A phenylalanine on a β-strand marked the binding site on ThiS, a thiamine biosynthesis protein from Vibrionaceae. Around it lay an isoleucine and several alanines, fringed by charged residues. The binder was a 92-residue miniprotein.

Target sequence: MTTTTAIQIRVNDKPVEIPADDTTLSALLTQLAMPLDATAVALNDEIVARSAWDATVLSAGDRIALFQAIAGG

Starting binder: SMMARAFIRLLTLLQKRGYQSSAAAFIQMMDVIFDPGAPEPPSLDNKLADEIVSVIGKKTGGDKEIIDAAKKFSKMLSSRHRKKLLEILKNN

Structure prediction before any mutation:
């Protein structure tokens, strides 16, 4: 059994755990299967532009708001 | 930033209350408005900002919380961003 630490964040007011070895916004969105071209992301009440998602590292307790105005599958 | 908080407030209200086409317009504008490489100062001429608020008010049944949030956010936009947002809103 491989030991992997995880951090806990909040996504739309729900607790979500992500593996500590890749804590970028891009990794989170992939884990949640979000359609990236129609999603807006706020981190701790700041908008994160799509160009910055790969470089934005999350910490335990971060608050993420996801907005998607088109129907998700 | 104050602009990000105003945007988040407005988008949250639109999505929560089921105004999906209006929410989509703001999501479409996100990368333009919040581009870190090209900040644009707000325009002092509020004619277009007032028009954005009027269009949103009509689309949302005159919801006061949404109108107030739209007033706050629209005043923070440049003239170029106001024109583009208005075009997107009118086409939805």
């Amino acid at each position: 059994m491989t030991t992997t630490t995880a951090i806990q964040i909040r996504v739309n007011d729900k607790p979500v755990e992500i593996p500590a070895d890749d804590t970028t916004l891009s990794a989170l969105l992939t884990q949640l299967a979000m359609p990236l071209d129609a999603t807006a992301v706020a981190l701790n009440d700041e908008i994160v532009a799509r160009s910055a998602w790969d470089a934005t590292v999350l910490s335990a307790g971060d608050r993420i708001a996801l907005f998607q105005a088109i129907a998700g599958g | 930033s104050m602009m990000a908080r105003a945007f988040i407030r407005l988008l949250t209200l639109l999505q929560k209350r089921g105004y999906q086409s209006s929410a989509a317009a703001f999501i479409q504008m996100m990368d333009v408005i919040f581009d870190p490489g090209a900040p644009e100062p707000p325009s002092l001429d509020n004619k277009l900002a007032d028009e954005i608020v009027s269009v949103i008010g009509k689309k949302t049944g005159g919801d006061k919380e949404i109108i107030d949030a739209a007033k706050k956010f629209s005043k923070m936009l440049s003239s170029r961003h106001r024109k583009k947002l208005l075009e997107i809103l009118k086409n939805n």

All structures and effects on binding described here came from a predictive model, not from experiments.

The binder's first helix laid Phe7 and Ile8 against target Ile47, and Leu11 and Gln15 against target Phe67. Its second helix contributed Ile27, Met30, Asp31 and Phe34. Each candidate was built on, and compared with, the best design so far, called the template.

## Candidate 1

Asp31Ile, in the second helix: probably a far worse binder. The aspartate had formed a salt bridge with target Arg50 and hydrogen-bonded to its backbone. An isoleucine side chain can do neither, which may explain why no reliable pose emerged.

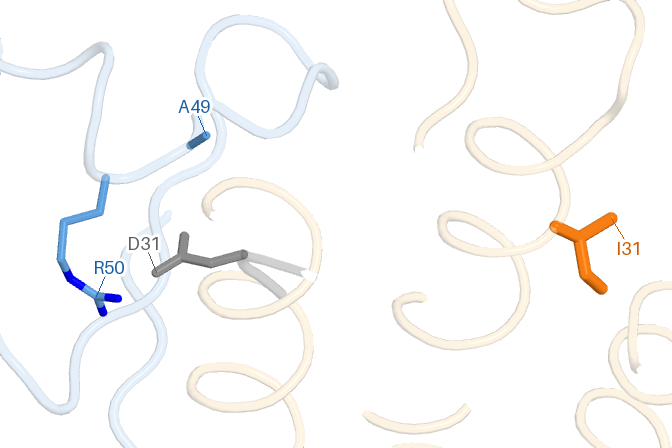
Asp31Ile laid onto the template's pose, with the old side chain gray, the new one orange, and target Ala49 and Arg50 blue. These views use one predicted model apiece and draw its polar contacts as dashes; the text goes by what most predictions agree on, which may be fewer bonds.

## Candidate 2

Predicted affinity after Phe34Val stood about level with the template's. Valine preserved this second-helix contact with target Ile47 and added Ala49, while binder Asp31 stopped packing against target Arg50. The ring seemed dispensable here, but the edit was not kept.

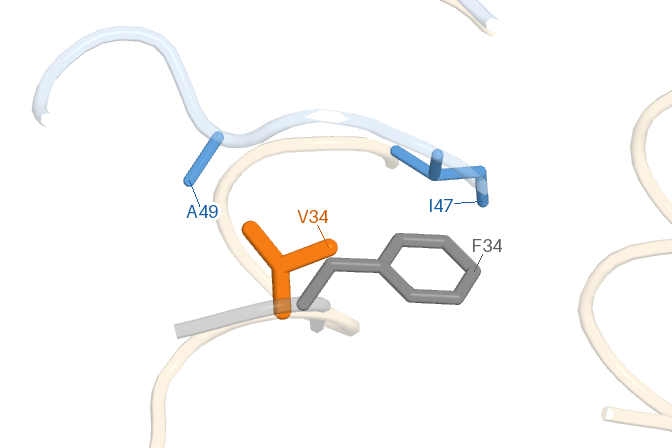
Phe34Val beside target Ile47 and Ala49.

## Candidate 3

In silico, Ala24Met with Ile27Leu lowered affinity for the target. In the second helix, Ala24 had only grazed target Ala69, whereas Ile27 had nestled among target Ala40, Phe67, Gln68 and Ala69. Reshaping that well-surrounded side chain was a plausible cause, but the pose was uncertain and neither edit was tested alone.

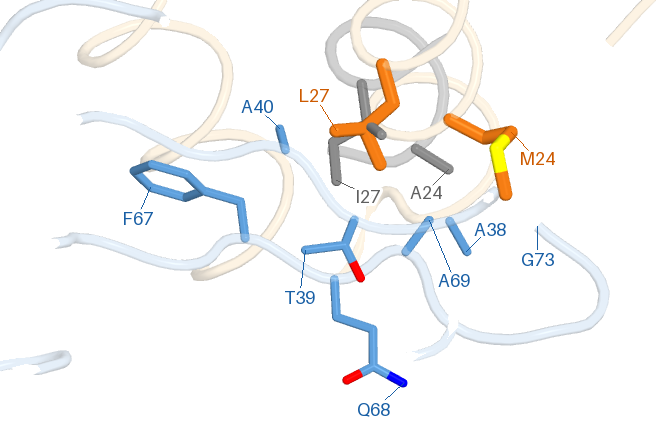
Ala24Met and Ile27Leu near target Ala40, Phe67, Gln68 and Ala69.

## Candidate 4

Ala4Ser, in the first helix: probably a better binder. Alanine had simply rested against target Glu46. Serine hydrogen-bonded to Glu46 and the backbone of target Ile47 while packing against both, so its small hydroxyl apparently suited this polar spot. This candidate became the template.

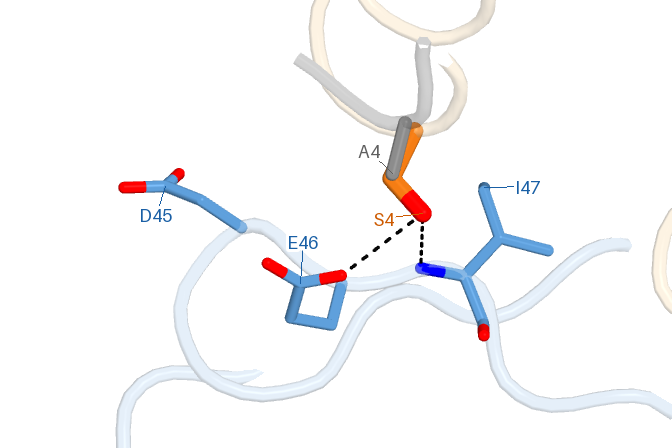
Ala4Ser beside target Asp45, Glu46 and Ile47.

## Candidate 5

Modelled affinity after Leu11Tyr fell below the template's. This first-helix position still met target Phe67 and gained a hydrogen bond to the backbone of Gln68. However, binder Gln15 and Ile27 both lost Phe67, and Ile27 also lost target Ala38, suggesting that the larger ring displaced its neighbours.

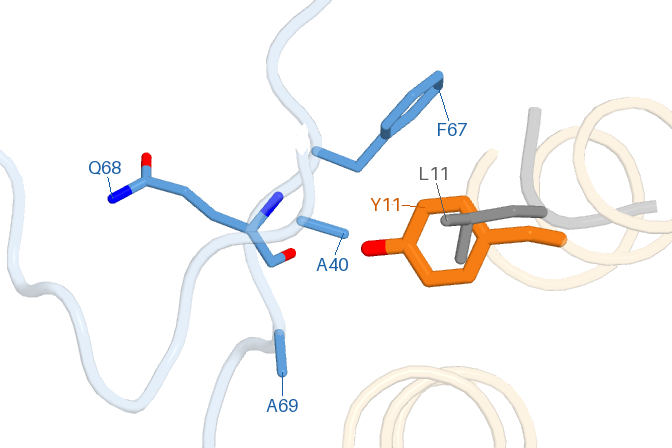
Leu11Tyr near target Phe67 and Gln68.

## Candidate 6

In silico, Arg5Met left affinity essentially unaltered. Either side chain at this first-helix position only brushed target Asp45, so the positive charge probably contributed little. The template retained arginine.

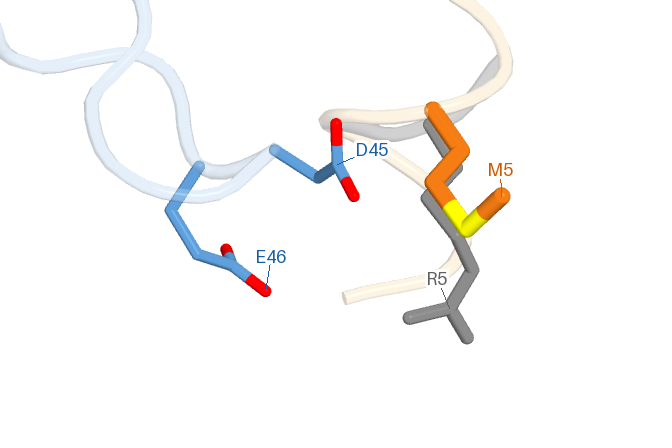
Arg5Met near target Asp45 and Glu46.

## Candidate 7

Ala24Trp with Asp35Lys: probably a better binder. Where alanine had scarcely reached target Ala69, tryptophan spread from the second helix across the target loop at Ala69, Ile70 and Ala71. In a binder loop, Lys35 skimmed target Ala49, where aspartate had made no lasting contact. Added nonpolar packing offered one explanation, though the charge reversal could also have helped. Both edits were carried forward.

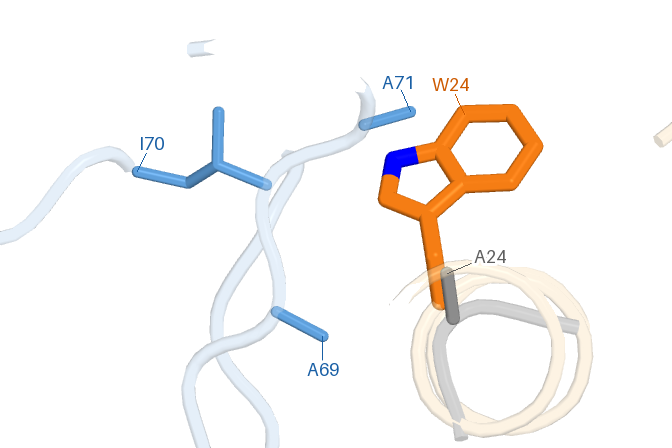
Ala24Trp beside target Ala69, Ile70 and Ala71.

## Candidate 8

Computed affinity after Met30Thr stood above the template's. Methionine had reached from the second helix to target Ala40, Ile47, Arg50 and Trp53, while threonine touched only Ile47. Binder Asp31 exchanged its Arg50 salt bridge for hydrogen bonds to target Ser51, binder Pro36 met target Ala52, and binder Ser4 lost its packing against Ile47. The shorter side chain may have let the helix settle more comfortably, and it entered the template.

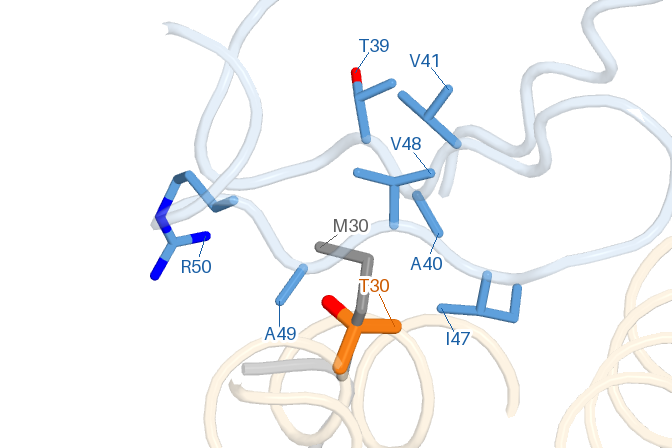
Met30Thr near target Ala40, Ile47 and Arg50.

## Candidate 9

In silico, Phe7Met made little difference to affinity. Methionine covered target Ile47 from the first helix as the ring had, suggesting that either hydrophobic group sufficed. Among other shifts, binder Asp31 traded its bonds to target Ser51 for the Arg50 salt bridge, and binder Gln15 lost target Phe67. The template kept Phe7.

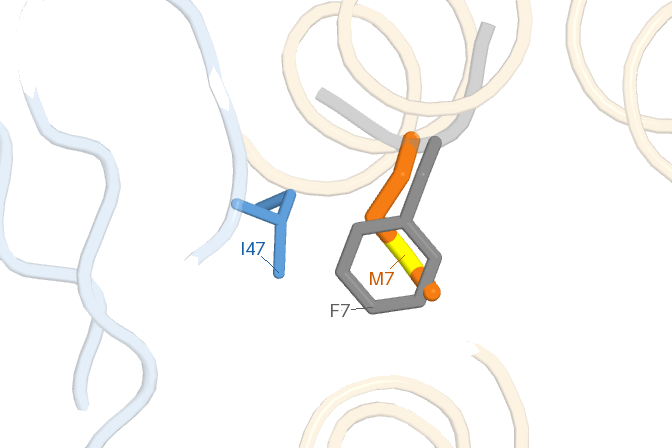
Phe7Met beside target Ile47.

## Candidate 10

Asp31Tyr: probably a far worse binder. Aspartate had hydrogen-bonded to target Ser51 and the backbone of Arg50, and with tyrosine the binder could not be placed confidently. Together with the isoleucine result, this pointed to a need for a compact, probably acidic, hydrogen-bond acceptor.

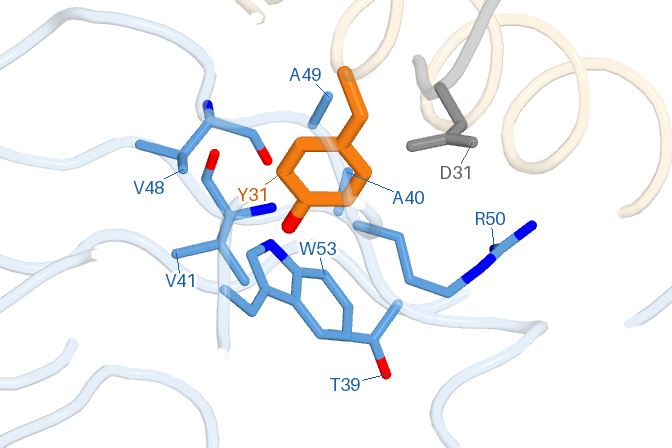
Asp31Tyr laid onto the template's pose, near target Ala49, Arg50 and Trp53.

## Candidate 11

Predicted affinity after Gln20Thr roughly matched the template's. In the second helix, glutamine had lightly touched target Gln68, Ala69 and Ile70, while threonine sat against Ala69. That firmer contact brought no evident benefit, and glutamine stayed.

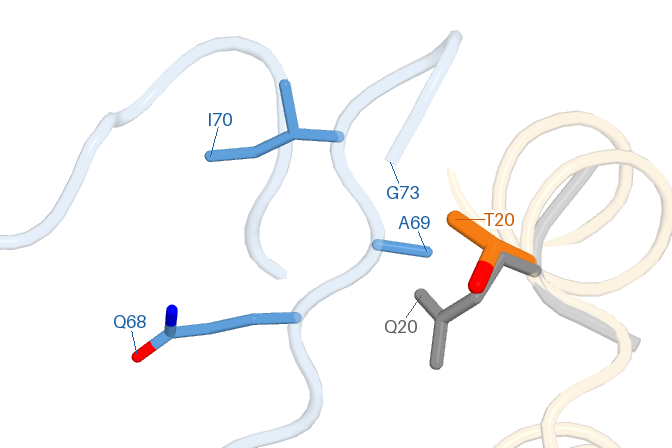
Gln20Thr near target Gln68, Ala69 and Ile70.

## Candidate 12

In silico, Ser4Trp with Thr30Tyr sharply lowered affinity. Serine had hydrogen-bonded to target Glu46 and Ile47, and threonine had leaned on Ile47. Large rings at these close approaches may have held the helices off the target, but no trustworthy pose emerged, and either edit could have been responsible.

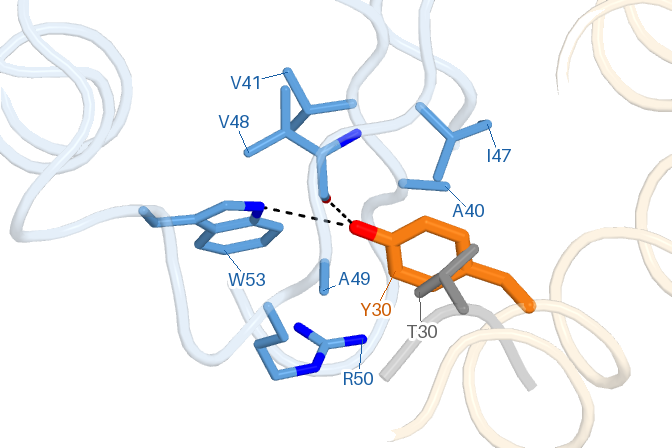
Thr30Tyr near target Ala40, Ile47, Arg50 and Trp53.

## Candidate 13

Ile27Phe with Pro36Lys: probably a far worse binder. The new ring kept target Ala38, Thr39, Ala40 and Ala69 but lost Phe67 and Gln68. In the binder's loop, lysine hardly reached target Ala52, where proline had packed. Hydrogen bonds from binder Gln28 to target Asp37 and from binder Asp31 to target Ser51 also vanished. An ill-fitting ring, a loop loosened by losing proline, or both could have unseated the second helix.

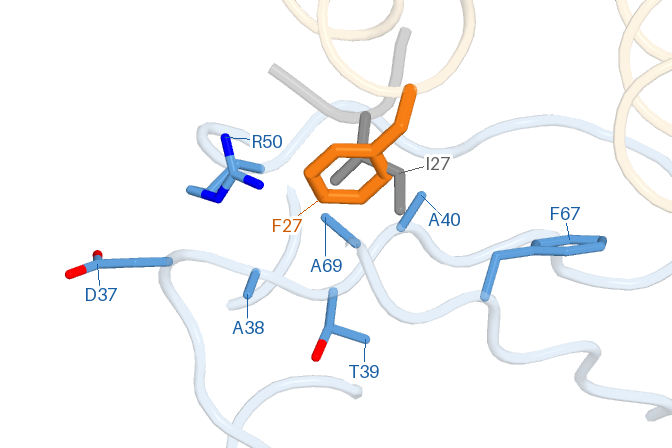
Ile27Phe near target Ala38, Thr39, Ala40, Phe67 and Ala69.

## Candidate 14

Modelled affinity after Ala23Leu rose above the template's. Leucine extended from the second helix onto target Ala69, which alanine had only skimmed. This hydrophobic contact apparently outweighed losses elsewhere: binder Thr30 left target Ile47, binder Pro36 left target Ala52, and binder Asp31 lost its bond to the side chain of target Ser51. The edit was kept.

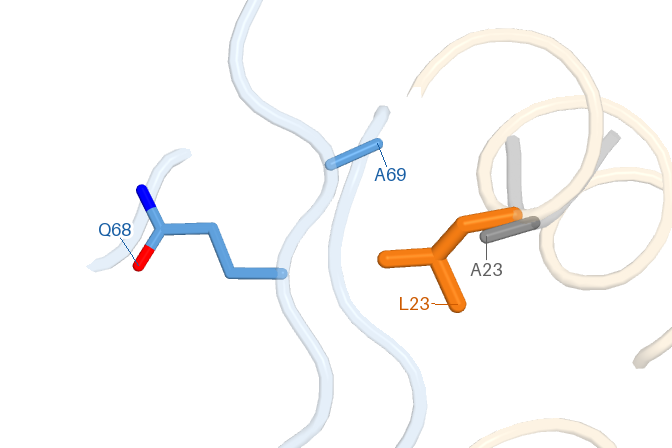
Ala23Leu beside target Gln68 and Ala69.

## Candidate 15

In silico, Leu11Phe with Gln20Met greatly reduced affinity. In this template Gln20 had hydrogen-bonded to the backbone of target Ile70, whereas methionine merely grazed Ala69. Phe11 touched target Phe67 and Gln68, but binder Gln15 and Ile27 lost Phe67, as they had with tyrosine, and binder Ile8 shifted from target Ala42 to Phe67. Crowding and the missing bond may both have mattered.

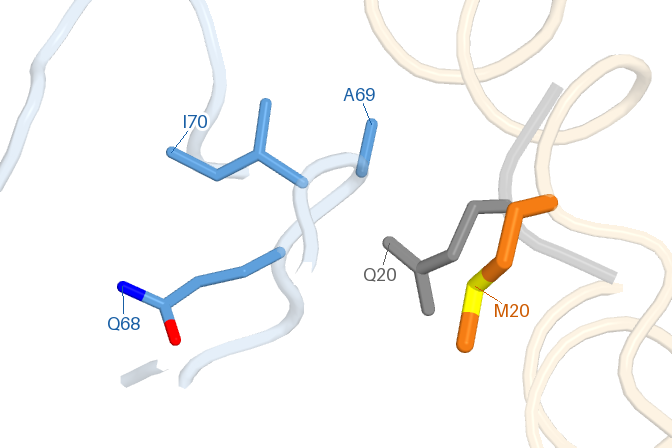
Gln20Met near target Gln68, Ala69 and Ile70.

## Candidate 16

Phe34Ile: probably a worse binder. Isoleucine retained target Ile47 and added Ala49, just as valine had done without penalty on an earlier template. The contacts did not explain the difference.

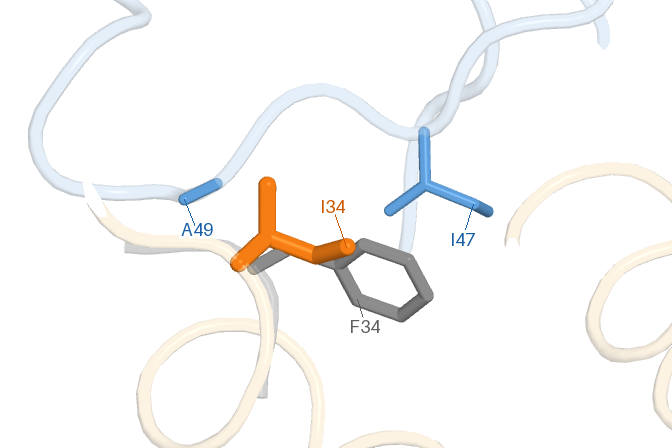
Phe34Ile beside target Ile47 and Ala49.

## Candidate 17

Computed affinity after Ser4Ala stood below the template's. Alanine still touched target Glu46, but the hydrogen bonds to Glu46 and the backbone of Ile47 disappeared, along with the packing against Ile47. This reversal of candidate 4 supported the hydroxyl's value in a changed background, and serine stayed.

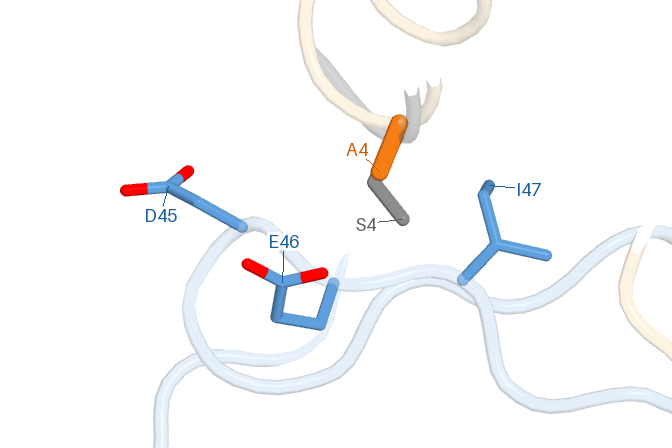
Ser4Ala beside target Asp45, Glu46 and Ile47.

## What the predictions favored

The best design overall was candidate 14, carrying Ala4Ser, Ala23Leu, Ala24Trp, Met30Thr and Asp35Lys. It had a confidently modelled interface and was predicted to bind far better than the start.

Final binder: SMMSRAFIRLLTLLQKRGYQSSLWAFIQMTDVIFKPGAPEPPSLDNKLADEIVSVIGKKTGGDKEIIDAAKKFSKMLSSRHRKKLLEILKNN

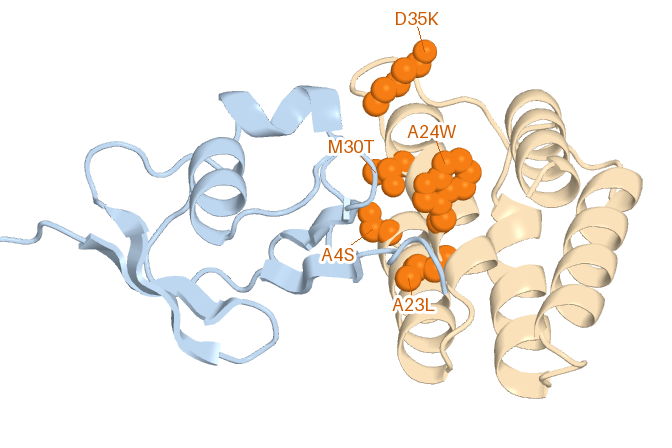
The final complex, with the target pale blue, the binder pale orange, and side chains that differ from the start as orange spheres.

The predictions favored a hydrophobic centre, with binder Phe7, Ile8 and Phe34 on target Ile47, and aliphatic Leu11 and Ile27 on target Phe67. Methionine was tolerated at binder position 7, and valine, though not isoleucine, at 34. Beside target Ala69 there was room for larger nonpolar groups, namely binder Leu23 and Trp24, the latter tested only with Lys35. At binder position 30, threonine was preferred to the longer methionine.

Around that centre, they favored small polar side chains that reached the target's backbone: binder Ser4 at target Glu46 and Ile47, and binder Asp31 at target Arg50. Binder Gln15, Gln20 and Gln28 made further backbone hydrogen bonds. The changes to avoid were hydrophobic or bulky replacements for Asp31, aromatic rings at position 11 and, on the evidence of paired edits only, rings at 4, 27 and 30. Every candidate seen to break the contact between binder position 27 and target Phe67 was predicted to bind more weakly.